The target is a STAS domain from Planctomycetaceae, annotated as a sulfate transporter/antisigma-factor antagonist. The site spans several helices and their neighbouring loops, and the binder is a nanobody.

Target sequence: MIQTSYETEVEADTIVVGFREISRFYCDGLGQELQAELEREEFARCKHILVDCEQLHYANSQFVEVLLRLSRLCEEKEGRFALCCLQDFLQQVFQVTRLESRWPVYASRDAALTELNGS

Starting nanobody: QVQLVESGGGSVQAGGSLRLSCAASGVISSILLMGWFRQAPGKQREFVAAINSVRGSTYYADSVKGRFTITRDNAKNTMYLQMDSLKPEDTAVYYCNALVVLPGGRLYDYWGQGTQVTVSS

Predicted complex (target, then binder):
Amino acid sequence: MIQTSYETEVEADTIVVGFREISRFYCDGLGQELQAELEREEFARCKHILVDCEQLHYANSQFVEVLLRLSRLCEEKEGRFALCCLQDFLQQVFQVTRLESRWPVYASRDAALTELNGS
Amino acid sequence: QVQLVESGGGSVQAGGSLRLSCAASGVISSILLMGWFRQAPGKQREFVAAINSVRGSTYYADSVKGRFTITRDNAKNTMYLQMDSLKPEDTAVYYCNALVVLPGGRLYDYWGQGTQVTVSS
């Protein structure tokens, strides 16, 4: 059984990754596991990744490492990487680490998908 | 550098209560967030509760909502986890965690040694 640490879905050319029950950020290999999942044939046509943080109320340094890994996967496909729906503590984390200047952050999933898929 | 020391673990009957403490020392001003995680034998470490060190906002895993309460005493740099209505499935080693921001804006996690909580049916 794939543990329910994340969900993936396809919206046009974008893979949407949603995290829930965020404990897996403290487990080795999540970034590698997620990258392998996103390299499967069913995602081969998608070059953008959107991380939907609506259900993500806590994160750690390993979460940032996962984001870096996904960002590099997008770069390899000449696609774009973005996040949306940051909650309270993630907003603070992004501000103090200046990650808001590294990756686009959208207020809503719809706003993000319009930008990623409509350009 | 930050050091975290947990206390308050022990054994209790189902329906009982325990209160965990986590005292933080070292470069306290760098702490963004403190939290509790737990790990039962044969399972992965899982999130329990967290408190934002600056804003005071609290967050709970669904499995503990309504039963556990996280609080912080800023004067003592100590975080508490009040665990009420304990169930056998709450049995685990509980770890204190602090997410800190290092110079240059990098994040780092510090962990306590863990404290055992055992809930008997």

Numbering is sequential along each chain, not by an antibody scheme. At the start, the nanobody's CDR1 and CDR2 meet target Y58, F89 and the residues around them, CDR3 reaches from target N60 to T97, and the framework covers target I22, Y26 and C27. All structures and effects on binding here are computed predictions, not measurements.

## Across the three CDRs

Q: What does L32T/L33N/R55F/L99A do to the starting nanobody?

A: It gives a poorer predicted binder. Binder T32 and N33 keep their target partners, but F55 cannot form arginine's salt bridge with target D88, and A99 gives up target N60. Losing the charge pair may contribute, though no change is tested alone.

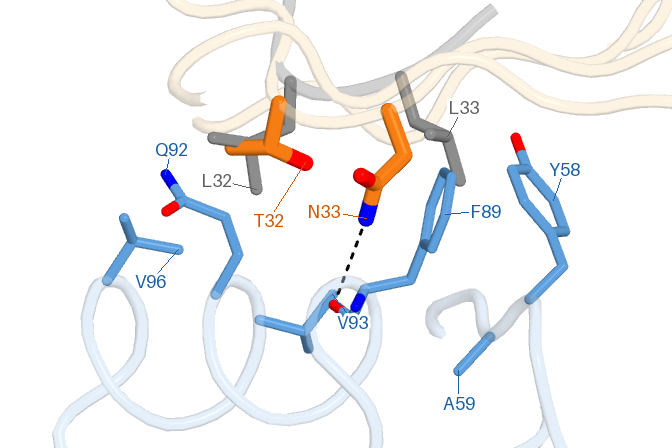
L33N and L32T near target Y58, F89 and V96, with old side chains gray, new ones orange and target residues blue. Here and below, any dashes link polar atoms that lie close in one sampled model; only those that persist from model to model count as bonds in the text.

## Aliphatic swaps

Q: How does L33I/V101L fare?

A: It ranks higher and becomes the running best. In CDR1, I33 still lies against target Y58 and F89, while in CDR3 the longer L101 turns a glancing touch with target V96 into hydrophobic packing. Binder N52 also gains a hydrogen bond to target D88.

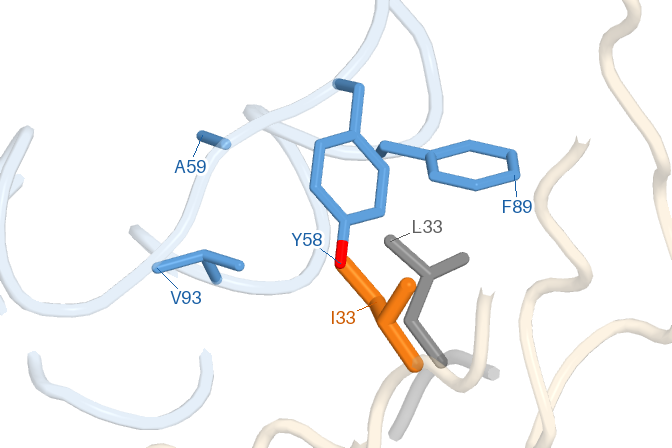
L33I beside target Y58 and F89.

## A ring in CDR3

Q: What happens with N97F?

A: The predicted loss is large. Binder N97 hydrogen-bonds to target Y58, whereas phenylalanine can only rest against it, and binder N52's bond to target D88 also goes. A bulky, nonpolar ring seems ill suited here.

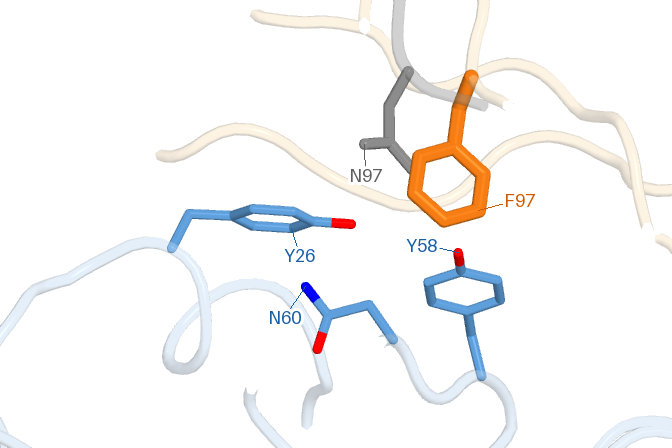
N97F with target Y26, Y58 and N60.

## Valines and a methionine

Q: Where does A50V/N52V/N97V/L101M land?

A: It ranks lower. The valines at 52 and 97 cannot make the asparagines' hydrogen bonds to target D88 and Y58. Binder V50 loses target F89, and M101 no longer holds target V96. Any of these could matter.

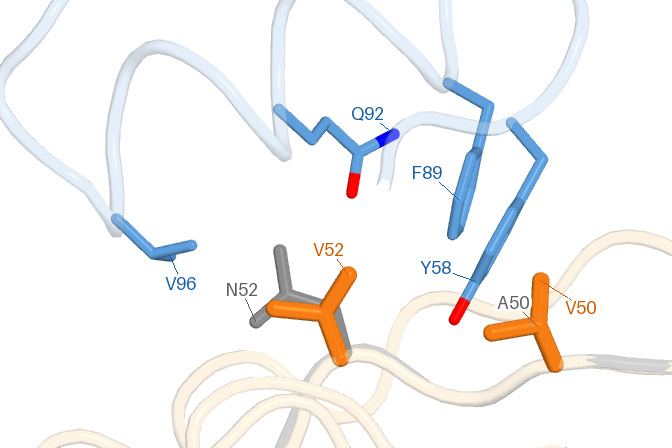
N52V and A50V near target Y58, F89 and Q92, with the old binder laid onto the new pose.

## Charges in CDR2

Q: What comes of N52R/R55D?

A: This variant is a far poorer predicted binder. Binder R52 stays against target F89, but positions 52, 55 and 57 all lose their links to target D88. Aspartate at 55 replaces an attractive charge with one that D88 would probably repel.

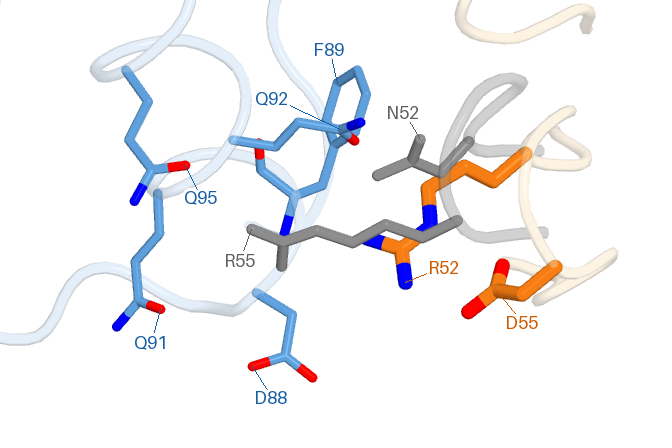
N52R and R55D near target D88, F89 and Q92.

## Longer side chains

Q: How does S57R/G105M compare?

A: It is a predicted loss. Binder R57 upgrades a hydrogen bond with target D88 to a salt bridge, and M105 reaches target T97 and R98. However, binder L32, F47 and A50 lose contacts with target V96, Y58 and F89, respectively, which may outweigh the additions.

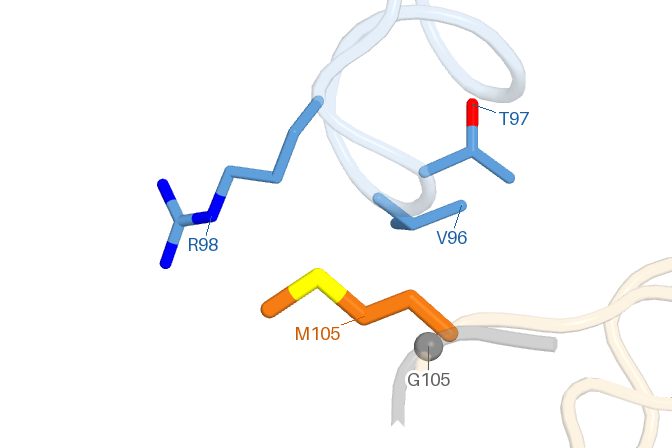
G105M beside target V96, T97 and R98.

## Tyrosine in CDR2

Q: What is the effect of N52Y?

A: The variant ranks lower. Binder Y52 keeps target F89 and trades the hydrogen bond to target D88 for one to target Q92. The ring may be too bulky for this spot.

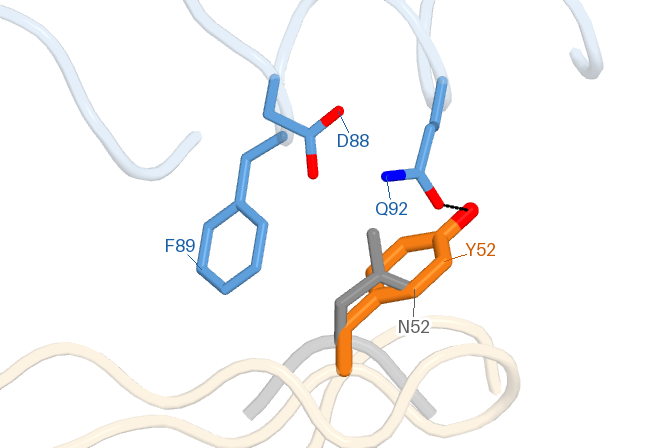
N52Y with target D88, F89 and Q92.

## Alanine in CDR1

Q: How does I33A turn out?

A: It is a predicted gain and the new running best. A methyl group still reaches target Y58 and F89. Binder L99 now meets F89 too, and binder D109 hydrogen-bonds to target N60, although a few other contacts lapse. Less bulk may let CDR3 settle against the target.

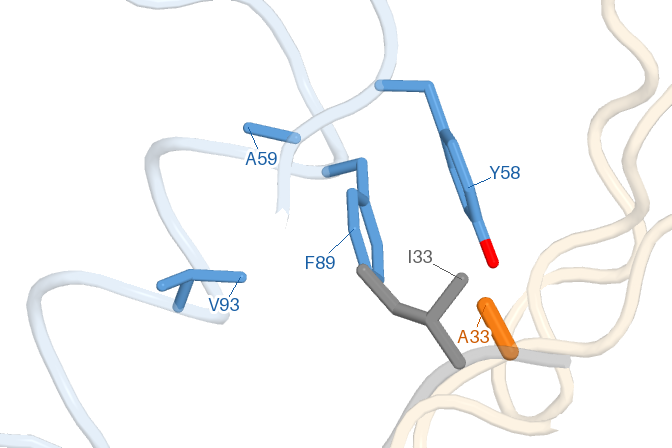
I33A beside target Y58 and F89.

## Methionine and glutamate

Q: What follows from N97M/L101E?

A: The variant ranks far lower. Binder M97 leans on target Y58, which asparagine now only skims, and E101 still meets target V96. No lost contact explains the drop, though crowding Y58 or placing a charge against valine could be costly.

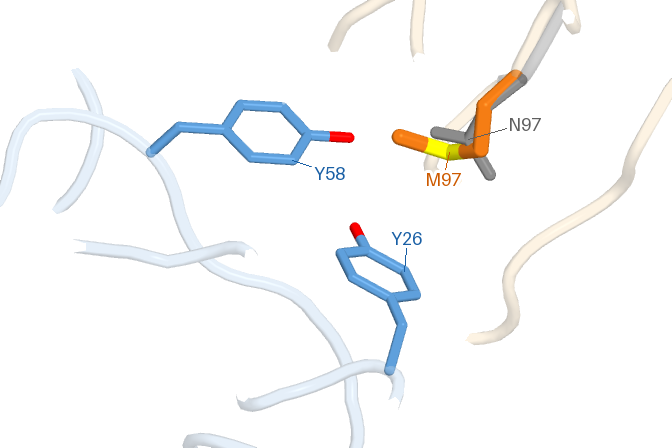
N97M near target Y26 and Y58.

## Polar replacements

Q: Where does Y59Q/L107R rank?

A: Far lower, and the complex cannot be placed reliably. In the running best, binder Y59 in CDR2 rests on target H57, and L107 in CDR3 on target S61 and T97. Burying arginine in leucine's place may be difficult, but that is uncertain.

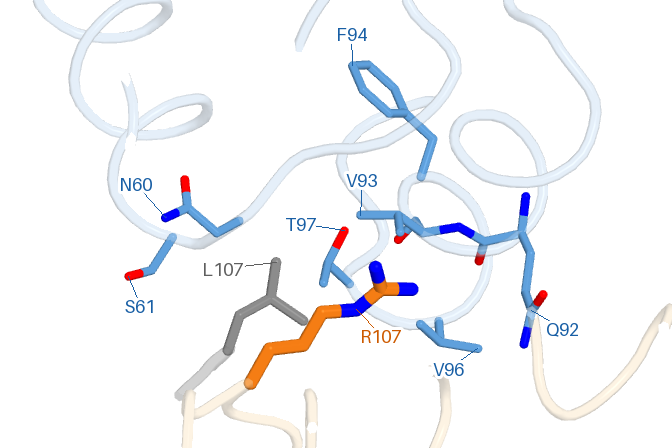
L107R near target S61, V93 and T97, with the variant laid onto the earlier design's pose.

## Threonine and arginine

Q: What does N52T/V54R bring?

A: A better predicted binder, which takes over as the running best. Binder T52 keeps target F89 but drops the hydrogen bond that asparagine now makes to target Q92. Binder R54 only grazes Q92, as valine did. The contacts do not explain the gain.

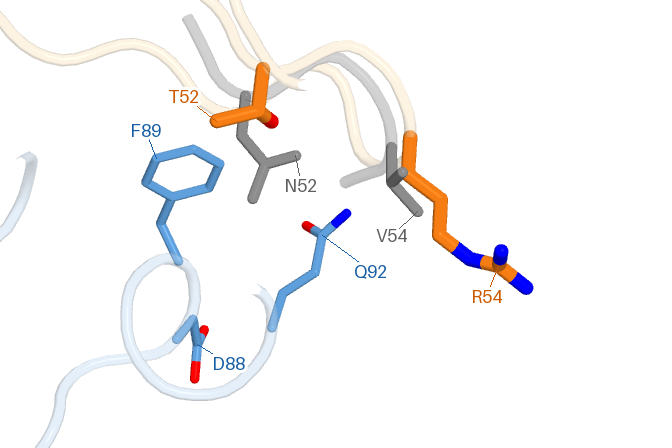
N52T and V54R near target D88, F89 and Q92.

## Branched side chains

Q: How does L32V/L99I perform?

A: It brings a large predicted loss. Both binder leucines touch target F89. The shorter V32 hardly reaches it, and I99 turns to target Y58 while keeping N60. Uncovering the F89 ring is a plausible cost, despite added contacts from binder D109.

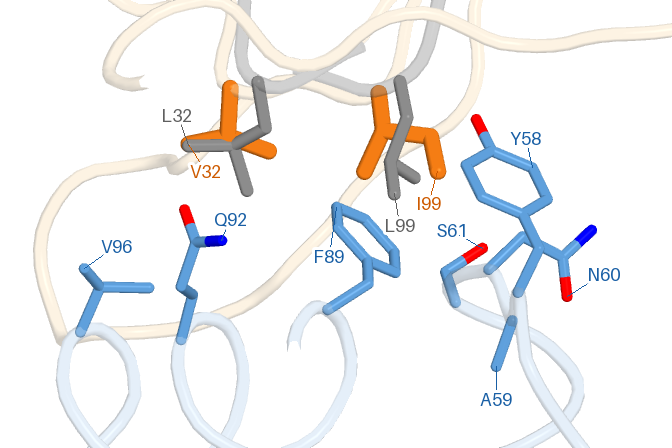
L99I and L32V around target Y58, N60 and F89.

## Leucine in CDR2

Q: What does Y59L do?

A: It ranks about level, and the running best stays. Binder L59 keeps target H57 but loses F89, while binder R54 settles against target Q92. An aromatic ring appears dispensable at 59.

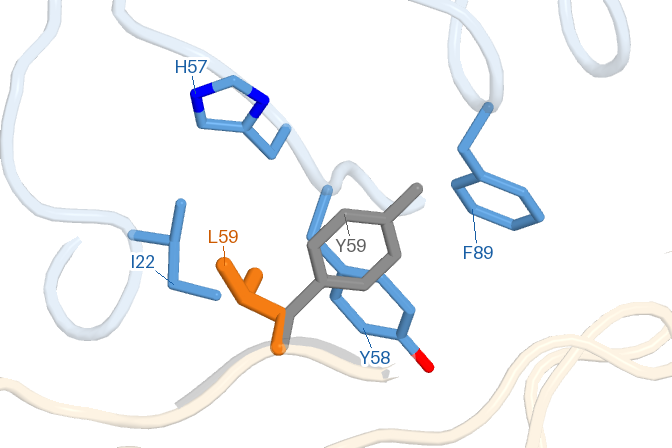
Y59L near target H57, Y58 and F89.

## Changes in each loop

Q: What about M34L/A50W/Y59H/L107N?

A: The predicted loss is large, with no trustworthy binding arrangement. Tryptophan may overfill the space where binder A50 meets target Y58, and N107 removes leucine's hydrophobic cover from target S61 and T97. The effects at binder 34 and 59 cannot be separated from these.

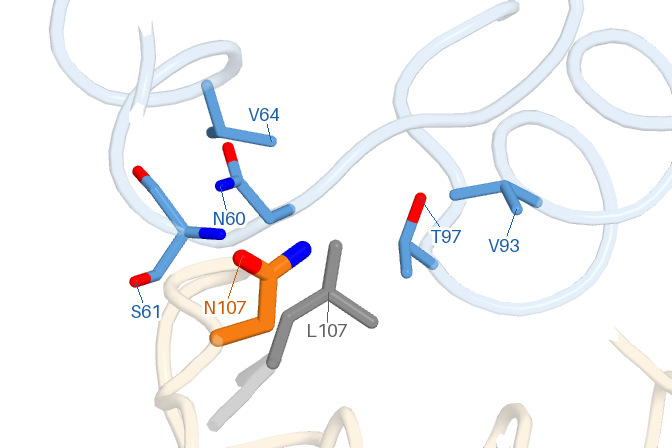
L107N near target S61, V64 and T97.

## Phenylalanine and aspartate

Q: What results from L32F/A50D?

A: A much poorer predicted binder. The pose shifts, with binder F32 spreading from target F89 to Q92, V93 and V96, and D50 leaving target Y58 to hydrogen-bond with H57. The framework loses contacts with target Y26 and C27, so the local additions may come at the expense of overall fit.

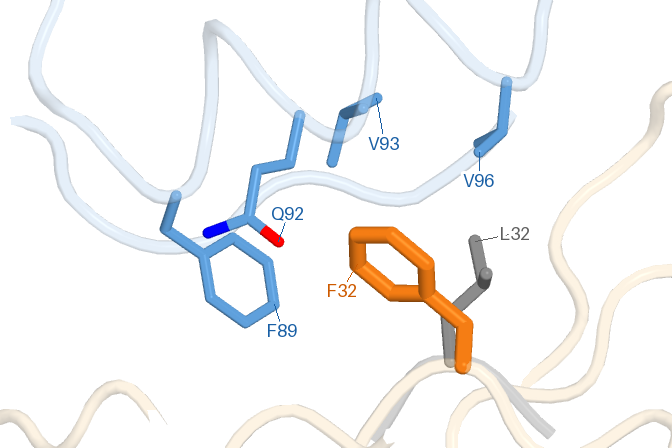
L32F with target F89, Q92, V93 and V96.

## Small residues

Q: How does A33G/V100S/L101V/G105A compare?

A: It ranks higher and is carried forward as the running best. Binder G33 hydrogen-bonds to target Y58 through its backbone, and binder T52 now touches that ring. In CDR3, A105 gains target T97 and R98, V101 keeps target V96, and position 100 remains without a stable partner. A closer fit is plausible, but no single change can take the credit.

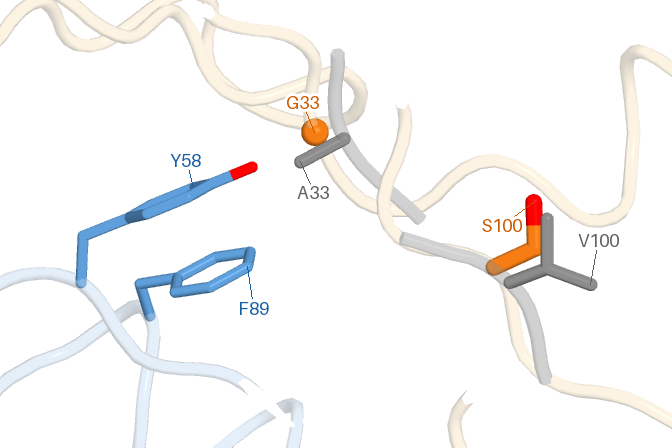
A33G and V100S with target Y58 and F89.

## Large hydrophobic residues

Q: What happens with A50L/N97F/V101W/D109F?

A: It ranks far lower, and no dependable pose emerges. Every change adds bulk, including at binder 50 beside target Y58 and 101 beside target V96. Binder F109 cannot keep aspartate's hydrogen bond to target N60, and N97F was already a predicted loss alone.

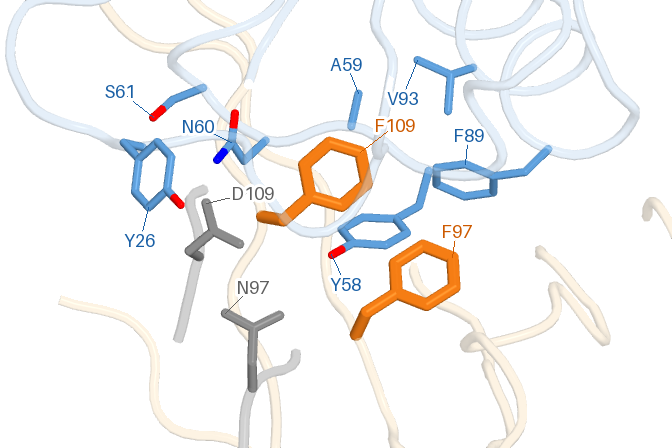
D109F and N97F near target Y26, Y58 and N60.

## Methionine in CDR1

Q: Where does L32M come out?

A: Predicted binding is essentially unchanged, so leucine stays. Binder M32 extends beyond target F89 to Q92, V93 and V96, while binder A105 loses target R98. Touching more residues brings no evident benefit.

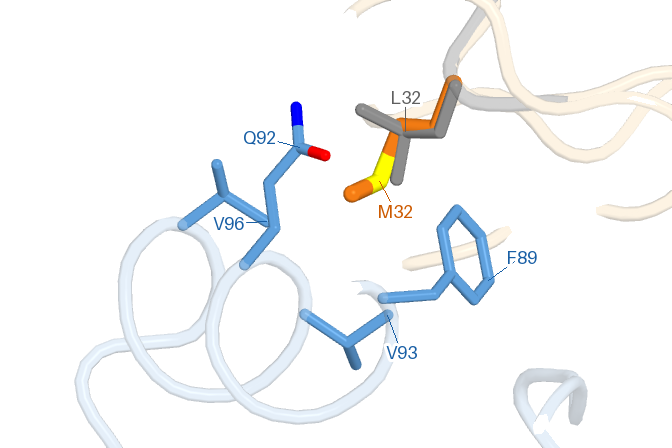
L32M with target F89, Q92, V93 and V96.

## What the target wants

The overall best design carries L33G/N52T/V54R/V100S/G105A, with position 101 back at valine. It is a far better predicted binder than the start, and its interface is modelled with confidence.

Final nanobody: QVQLVESGGGSVQAGGSLRLSCAASGVISSILGMGWFRQAPGKQREFVAAITSRRGSTYYADSVKGRFTITRDNAKNTMYLQMDSLKPEDTAVYYCNALSVLPGARLYDYWGQGTQVTVSS

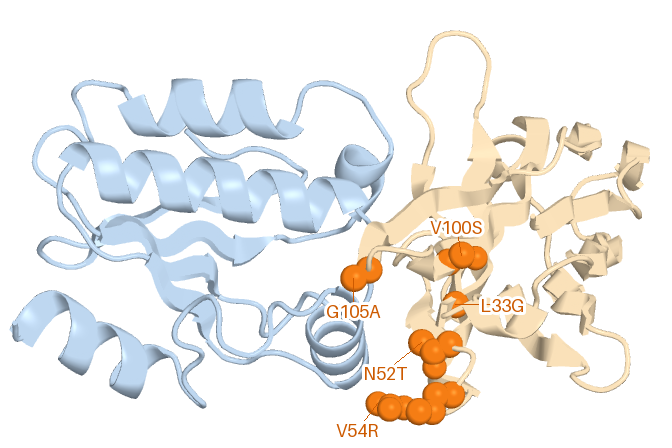
The whole final complex, with the target pale blue, the binder pale orange and side chains that differ from the start as orange spheres.

The predictions favor compact residues around target Y58 and F89: glycine or alanine at binder 33, alanine at 50 and threonine at 52. Leucine or methionine at binder 32 and leucine at 99 cover F89. Binder V101, A105 and L107 give nonpolar contact with the target's V93 to R98 stretch, and tyrosine or leucine at binder 59 suits target H57.

The favored polar partners are binder R55 for target D88 and binder D109 for target N60, with binder R54 lying against target Q92. Framework F37, Q44, F47 and W111 hold the target's I22 to C27 edge.

The predictions argue most directly against phenylalanine in place of binder N97 and tyrosine at 52. Evidence from combined changes also warns against enlarging A50, removing the positive charge at 55, or putting charged or polar residues at 101 and 107. Throughout, added contacts are a poor guide unless the fit around target Y58 and F89 is preserved.